# Substitutions in an antibody Fv against a bacterial four helix bundle protein

Target, a bacterial four helix bundle protein: MKEKLKKRTQTFAIDCGYLCSRFPATREYDAYCRQLIRCAASVGANYRAACRAKSDADFLNKLKIVEEEADESMYFLEILLIISQKEHQEIKRLLQEANELLSIIVASINTVRKRIKDKK

Starting Fv, with heavy (H:) and light (L:) chains each numbered sequentially: VH: EVQLLESGGGLVQPGGSLRLSCAASGFTFDDKLMAWVRQAPGKGLEWVSLLTVKINISYYADSVKGRFTISRDNSKNTLFLQMNRLRVEDTAVYFCVRQRRPLLIKGALWGRGTLVTVSS VL: DIQMTQSPSTLSASVGDRVTMTCRASQTIDNYLAWYQQKPGKAPKLLIYQASSLESGIPSRFSGSGSGTEFTLTISSLQPDDVATYYCQQYSNLFTFGLGTKVEIK

Structure prediction before any mutation:
């Protein structure tokens, strides 16, 4: 479970990097692609940090960062979709993957919140 | 309550300038995508300008490109539209719109609008 | 430059009637289409997003259908409160609105 998601988030970041390499190096695309690459990589990095959490509270906080970075990755992918005339299939594929990752993280957050509440 | 409130509309002669404001209230300013949409009297809706707030990149409809400038002041939670070289066809109610992401139309927030009249 | 064509421009019907209006896109927009209701002096109100999803708080007599280039908004039983102008909007490539369908009671 955790090892599969570590690999899946890593692949997501790599694929976002490949997507960005296919756009021209204009001011506009450079700005959006730099942000996408940053937040896509941060999804996996923060997920790995969450897997090393020392408490449920720590785990919850790190998962919230993963959620934010996944949502931000979708933001920049959606911008690329609405401004570009190419790569639409790959952008849509990565949007779907980001949404699935986000859903998994939200489900994990809800589980951890219930666990923390039940311990009181 | 979360609200957007436009101001700065009025009567102006062709060739004149006007600056519209959109004040955000009832929340911490965290918008990802801001827009201006206009509606001529008795006519349909037309998007005018778009701002990606975080990285401050702007887009314009062809009809206003080179004449209008979208901007923001985060310290005041305010979006602006500077309108130069105004034409009679720019006469409209101007709405400020907030979205969290480009493809997330659900929950988009609209202001009440401000009227701009361009007439001799 | 995706153009949105709405029809009819004006629609007159009786209370209780089933009414339909259409929106055509000049190229595929998949399901990235929204429907808005606007009453005079008010900002547009979102009814439908993603072609067929009903916004929170909107009566179930409103429904949307279609994908690609052809879209329909349906009011299953017209009410007096539904007198308004209805706009479609694509958000697949930047944003474009249709010119609207004005709905009136006979």
């Amino acid at each position: 479970m955790k090892e599969k998601l570590k690999k899946r988030t890593q692949t997501f970041a790599i694929d976002c990097g490949y997507l960005c390499s296919r756009f021209p190096a204009t001011r506009e695309y450079d700005a959006y692609c730099r942000q996408l690459i940053r937040c896509a990589a941060s999804v996996g990095a923060n997920y790995r940090a969450a897997c090393r959490a020392k408490s449920d509270a720590d785990f919850l906080n790190k998962l919230k960062i993963v959620e934010e970075e996944a949502d931000e990755s979708m933001y920049f992918l959606e911008i690329l979709l609405i401004i570009s005339q190419k790569e639409h299939q790959e952008i849509k594929r990565l949007l779907q993957e980001a949404n699935e990752l986000l859903s998994i993280i939200v489900a994990s957050i809800n589980t951890v919140r219930k666990r923390i509440k039940d311990k009181k | 309550e979360v609200q957007l409130l436009e101001s700065g509309g009025g009567l102006v002669q062709p060739g004149g300038s006007l600056r519209l404001s959109c004040a955000a209230s009832g929340f911490t300013f965290d918008d990802k995508l801001m827009a201006w949409v206009r509606q001529a009297p008795g006519k349909g809706l037309e998007w005018v300008s778009l701002l990606t707030v975080k990285i401050n990149i702007s887009y314009y409809a062809d009809s206003v490109k080179g004449r209008f400038t979208i901007s923001r002041d985060n310290s005041k939670n305010t979006l602006f539209l500077q309108m130069n070289r105004l034409r009679v066809e720019d006469t409209a109610v101007y709405f400020c719109v907030r979205q969290r992401r480009p493809l997330l139309i659900k929950g988009a927030l609209w202001g009440r609008g401000t009227l701009v009249t361009v007439s001799s | 430059d995706i153009q949105m064509t709405q029809s009819p421009s004006t629609l007159s019907a009786s209370v209780g009637d089933r009414v339909t209006m259409t929106c055509r896109a000049s190229q595929t927009i998949d399901n990235y289409l929204a429907w808005y209701q606007q009453k005079p002096g008010k900002a547009p109100k979102l009814l439908i997003y993603q072609a067929s999803s009903l916004e929170s708080g909107i009566p179930s007599r409103f429904s949307g259908s279609g994908s690609g280039t052809e879209f329909t908004l349906t009011i299953s039983s017209l009410q007096p409160d539904d007198v308004a102008t209805y706009y479609c909007q694509q958000y697949s490539n930047l944003f474009t609105f249709g010119l609207g369908t004005k709905v009136e009671i006979k």

All structures and binding effects described here are predicted by computation, and none has been measured in a laboratory.

## H: isoleucine 55 to proline and H: leucine 104 to phenylalanine

Following these substitutions, the binder is predicted to bind less tightly than the starting design, which remains the baseline.

In CDR-H2, H:Ile55 rests against target Ala31, Tyr32 and Gln35. Proline loses Gln35, while nearby H:Thr52 and H:Tyr59 lose packing against target Tyr32 and Glu28, respectively. H:Val53 does gain contact with target Tyr75. In CDR-H3, position 104 only grazes target Glu78 with either side chain. Proline's constrained backbone may disturb CDR-H2, but the effects of the two substitutions cannot be separated.

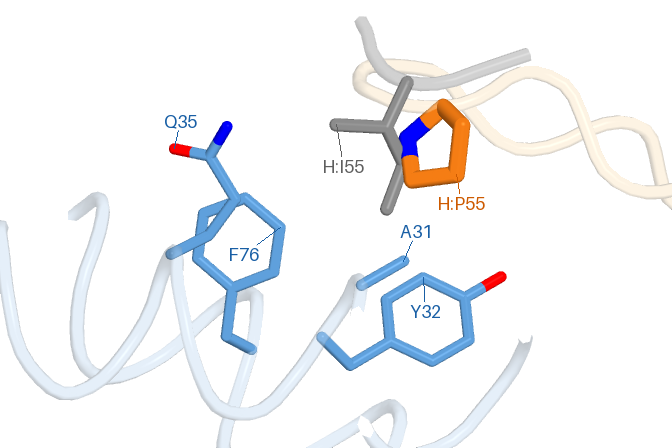
H: isoleucine 55 to proline, with the old side chain gray, the new one orange, and target Ala31, Tyr32, Gln35 and Phe76 blue. Only one of the repeated predictions is pictured each time, with dashes for its possible hydrogen bonds; the text goes by what most predictions agree on, which may be fewer bonds.

## H: isoleucine 55 to valine

The mutant bearing valine here is predicted to engage the target more tightly, and it becomes the baseline.

Valine keeps isoleucine's contacts with target Ala31, Tyr32 and Gln35. H:Val53 again gains packing and a backbone hydrogen bond with target Tyr75, now without the losses seen in the proline mutant. A smaller side chain that is still branched and hydrophobic may let the loop settle closer.

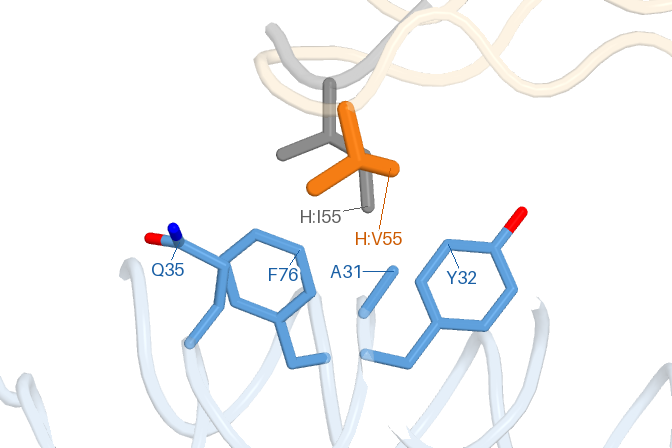
H: isoleucine 55 to valine, beside target Ala31, Tyr32, Gln35 and Phe76.

## H: leucine 33 to phenylalanine

Predicted affinity after this CDR-H1 substitution is reduced, so leucine stays.

H:Leu33 lightly brushes target Tyr75 and Ile79, whereas phenylalanine sits firmly against Tyr75. However, H:Tyr59 loses its packing with target Tyr32, and L:Asn93 and L:Leu94 lose hydrogen bonds to the backbone of target Ile82. The ring seems to improve one contact at the expense of the wider fit.

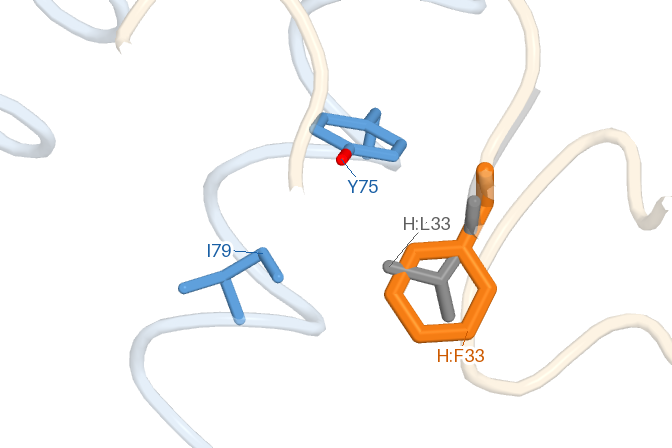
H: leucine 33 to phenylalanine, with target Tyr75 and Ile79.

## L: serine 92 to aspartate

Following this substitution, the binder is expected to bind far less tightly, and the baseline stands.

L:Ser92, in CDR-L3, makes only marginal contact with target Leu81 and Ile82. The mutant cannot be placed reliably on the target, so its contacts are unknown. One possible explanation is the cost of stripping water from a carboxylate beside these hydrophobic residues.

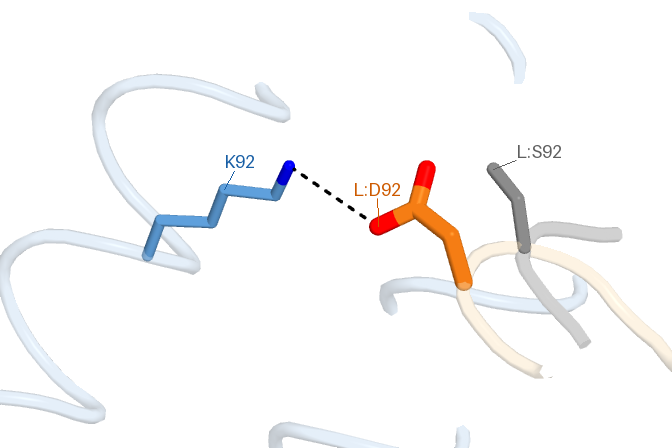
L: serine 92 to aspartate, with target Lys92.

## H: lysine 54 to leucine and L: asparagine 93 to tryptophan

The mutant bearing this pair is modelled to engage the target less tightly than the baseline does, and neither substitution is kept.

H:Lys54 forms a salt bridge with target Glu72, although it lies near the similarly charged target Arg38. Leucine trades these interactions for packing against target Tyr32 and Phe76, and the backbone hydrogen bond of H:Val53 moves from target Tyr75 to Tyr32. In CDR-L3, tryptophan gives up asparagine's hydrogen bond to the backbone of target Ile82 and hardly reaches that residue. Either polar loss could outweigh the added packing.

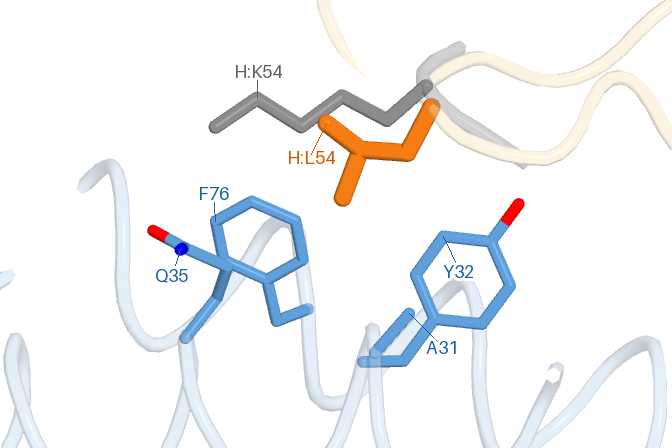
H: lysine 54 to leucine, with the old binder overlaid on the new pose near target Ala31, Tyr32, Gln35 and Phe76.

## H: leucine 103 to threonine and L: leucine 94 to tryptophan

Computed affinity after these substitutions is improved, and both join H:Val55 in the baseline.

H:Thr103 preserves leucine's packing and backbone hydrogen bond with target Glu78 and adds a side-chain hydrogen bond to it. L:Trp94 keeps the backbone hydrogen bond to target Ile82 while laying its ring against Ile82 and Ile83. Nearby, L:Asn93 gains a hydrogen bond to the backbone of target Ser84, and L:Phe95 meets Ile82. A hydroxyl suits a carboxylate and an indole suits a hydrophobic patch, so either substitution, or both, may be responsible.

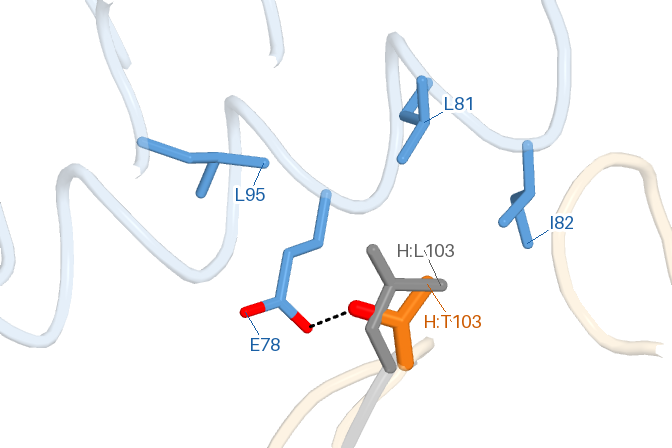
H: leucine 103 to threonine, with target Glu78, Leu81, Ile82 and Leu95.

## H: isoleucine 57 to phenylalanine and H: tyrosine 59 to isoleucine

With these CDR-H2 substitutions, the binder is predicted to bind far less tightly, so the baseline is retained.

H:Phe57 contacts target Glu28 and Tyr32, as isoleucine does. H:Ile59, however, cannot make tyrosine's hydrogen bonds to those residues and lies only against target Ile82 and Ile83. H:Thr52 also loses its hydrogen bond to target Tyr32. Breaking this polar network is a plausible cause, though the larger residue at 57 may contribute.

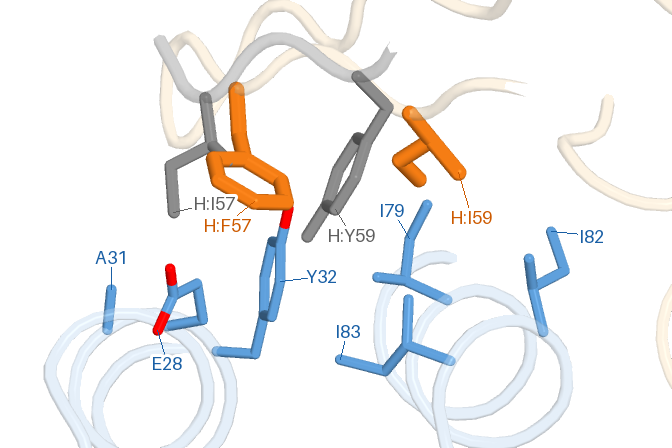
H: isoleucine 57 to phenylalanine and H: tyrosine 59 to isoleucine, near target Glu28, Tyr32, Ile82 and Ile83.

## H: proline 102 to methionine and L: serine 92 to valine

The mutant carrying both is expected to engage the target far less tightly than the baseline does, and is set aside.

H:Pro102, in CDR-H3, nestles among target Tyr75, Glu78, Ile79 and Ile82, while L:Ser92 only skims the surface. No dependable binding geometry emerges for the mutant. Losing the well-seated proline is a reasonable suspect, but valine's effect is not isolated.

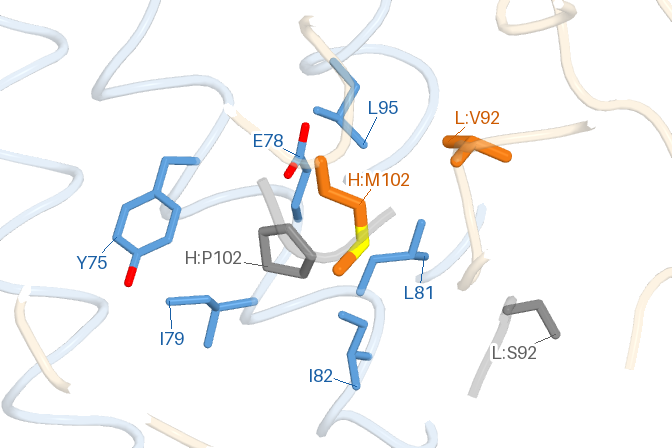
H: proline 102 to methionine and L: serine 92 to valine, near target Tyr75, Glu78, Ile79, Leu81 and Ile82.

## H: valine 53 to threonine and L: serine 92 to tyrosine

Predicted affinity after this pair is essentially unchanged, and neither substitution is carried forward.

H:Thr53, similar in shape to valine, keeps the packing and backbone hydrogen bond with target Tyr75. L:Tyr92 reaches beyond serine to target His88 and Lys92, hydrogen bonding to the histidine. Meanwhile, L:Tyr32 loses packing with target Lys92, as does H:Leu33 with target Tyr75. The gains and losses may cancel.

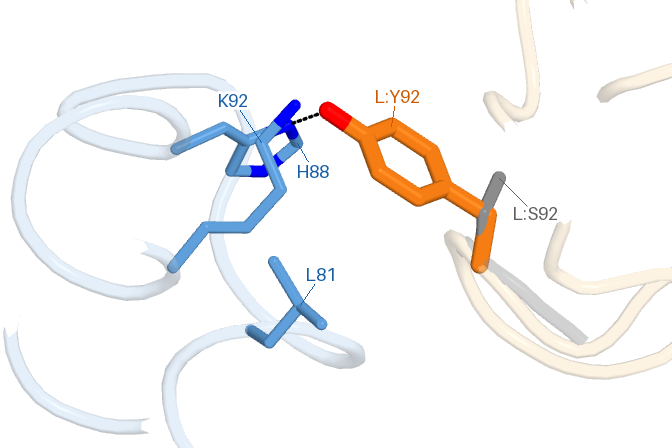
L: serine 92 to tyrosine, with target Leu81, His88 and Lys92.

## H: leucine 33 to tyrosine and H: arginine 100 to lysine

Following these substitutions, the binder is modelled to bind far less tightly, leaving the baseline in place.

H:Leu33 rests against target Tyr75 in the current baseline, but tyrosine scarcely meets it. H:Lys100 retains arginine's salt bridge to target Asp71. These modest changes do not explain so large a drop. The earlier phenylalanine mutant suggests that aromatic rings fit poorly at 33, without ruling out a cost from lysine.

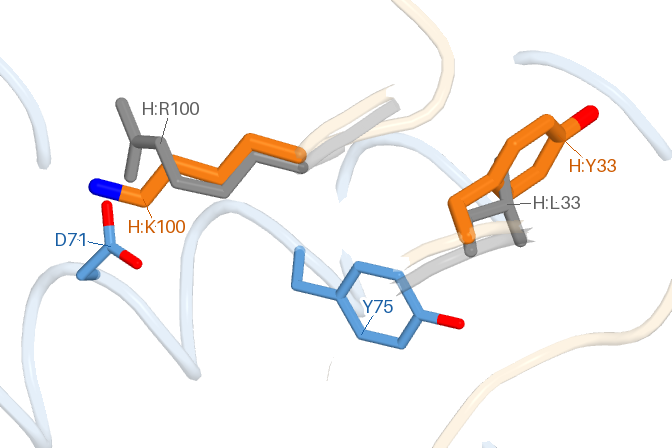
H: leucine 33 to tyrosine and H: arginine 100 to lysine, with target Asp71 and Tyr75.

## H: proline 102 to asparagine

The mutant bearing asparagine is predicted to engage the target far less tightly, so proline stays.

Proline's fit among target Tyr75, Glu78, Ile79 and Ile82 gives way to a complex too uncertain to interpret. This time the loss belongs to position 102 alone. Proline probably both shapes CDR-H3 and offers a compact nonpolar surface, a combination that neither asparagine nor methionine supplies.

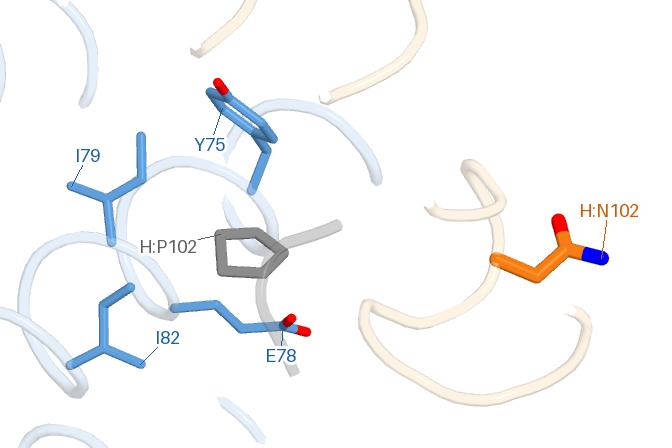
H: proline 102 to asparagine, overlaid on the earlier design's pose with target Tyr75, Glu78, Ile79 and Ile82.

## H: arginine 101 to lysine

Computed affinity after this substitution is greatly reduced, and arginine is retained.

H:Arg101 forms salt bridges with target Asp71 and Glu78 and lies along Met74 and Tyr75. The lysine mutant has no trustworthy placement. Since the charge is conserved, the site seems to need arginine's longer reach and broad guanidinium group to span the acidic residues.

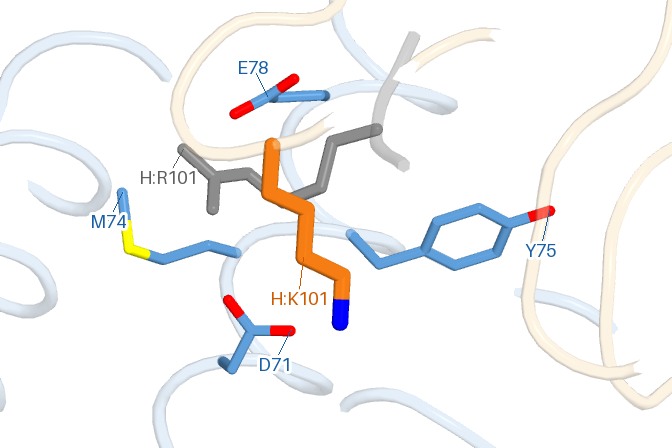
H: arginine 101 to lysine, overlaid on the earlier design's pose with target Asp71, Met74, Tyr75 and Glu78.

## H: phenylalanine 29 to serine and H: lysine 32 to arginine

Following these CDR-H1 substitutions, the binder is predicted to bind more tightly, and both enter the baseline.

H:Lys32 has no persistent target contact in the preceding baseline. Arginine forms salt bridges with target Glu68 and Asp71, lies against Asp71, Glu72 and Tyr75, and makes a backbone hydrogen bond to Tyr75. There are apparent costs: H:Asp30 now approaches the similarly charged Glu68, and H:Leu33, H:Val53 and H:Pro102 lose some packing. Neither residue at 29 consistently touches the target, so arginine offers the more direct explanation, but serine could act through loop shape.

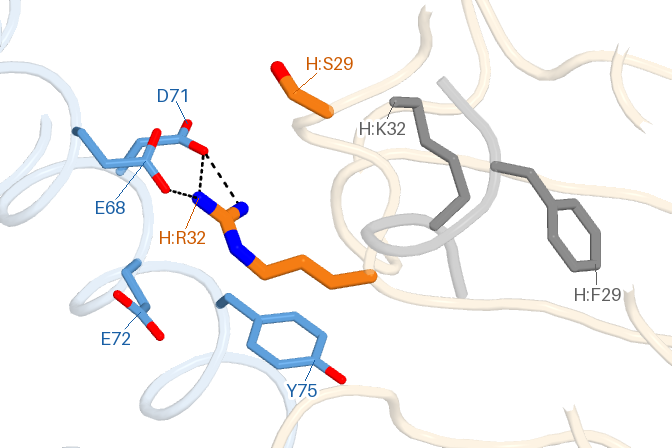
H: phenylalanine 29 to serine and H: lysine 32 to arginine, with target Glu68, Asp71, Glu72 and Tyr75.

## H: proline 102 to lysine and L: aspartate 30 to glycine

The mutant bearing this pair is expected to engage the target far less tightly, and the baseline stands.

H:Lys102 leaves proline's place among target Tyr75, Glu78 and Ile82 and contacts Asp71 instead. The binder shifts on the target, and H:Arg32 loses its salt bridge to target Glu68. Position 30 of CDR-L1 only grazes target Lys92 before and after. Glycine's effect is not isolated, but the result agrees with the other replacements of H:Pro102.

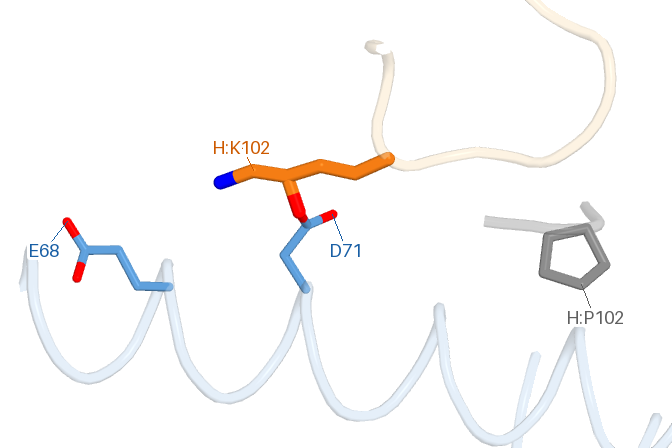
H: proline 102 to lysine, with the old binder overlaid on the new pose near target Glu68 and Asp71.

## The final design and what this target wants

The best design carries H:Ser29, H:Arg32, H:Val55, H:Thr103 and L:Trp94. It is predicted to bind far more tightly than the start, through a confidently modelled interface.

Final Fv: VH: EVQLLESGGGLVQPGGSLRLSCAASGFTSDDRLMAWVRQAPGKGLEWVSLLTVKVNISYYADSVKGRFTISRDNSKNTLFLQMNRLRVEDTAVYFCVRQRRPTLIKGALWGRGTLVTVSS VL: DIQMTQSPSTLSASVGDRVTMTCRASQTIDNYLAWYQQKPGKAPKLLIYQASSLESGIPSRFSGSGSGTEFTLTISSLQPDDVATYYCQQYSNWFTFGLGTKVEIK

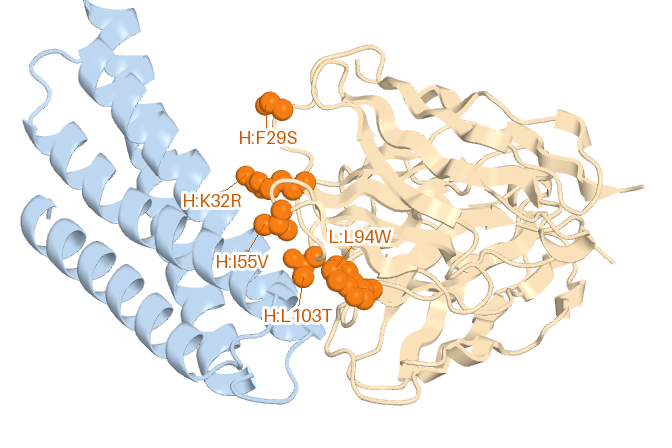
The whole final complex, with the target pale blue, the binder pale orange, and side chains that differ from the start as orange spheres.

The predictions favor arginines facing the target's acidic stretch of Glu68, Asp71, Glu72 and Glu78. H:Arg32, H:Arg100 and H:Arg101 fill this role, with the clearest evidence at 101. H:Lys54 adds a salt bridge to Glu72, and H:Thr103 offers a hydroxyl to Glu78.

On the less polar surfaces, they favor proline at H:102 against target Tyr75 and Ile82, and a small branched side chain at H:55 against Ala31 and Tyr32. Tryptophan at L:94, favored together with H:Thr103, covers target Ile79 and Ile82. The hydrogen bonds from H:Thr52 and H:Tyr59 around target Tyr32 and Glu28 also appear worth preserving.

The predictions argue against replacing H:Pro102, using lysine at H:101, placing an aromatic ring at H:33, or putting aspartate at L:92. Added packing tends to be favored only when the surrounding hydrogen bonds and salt bridges survive.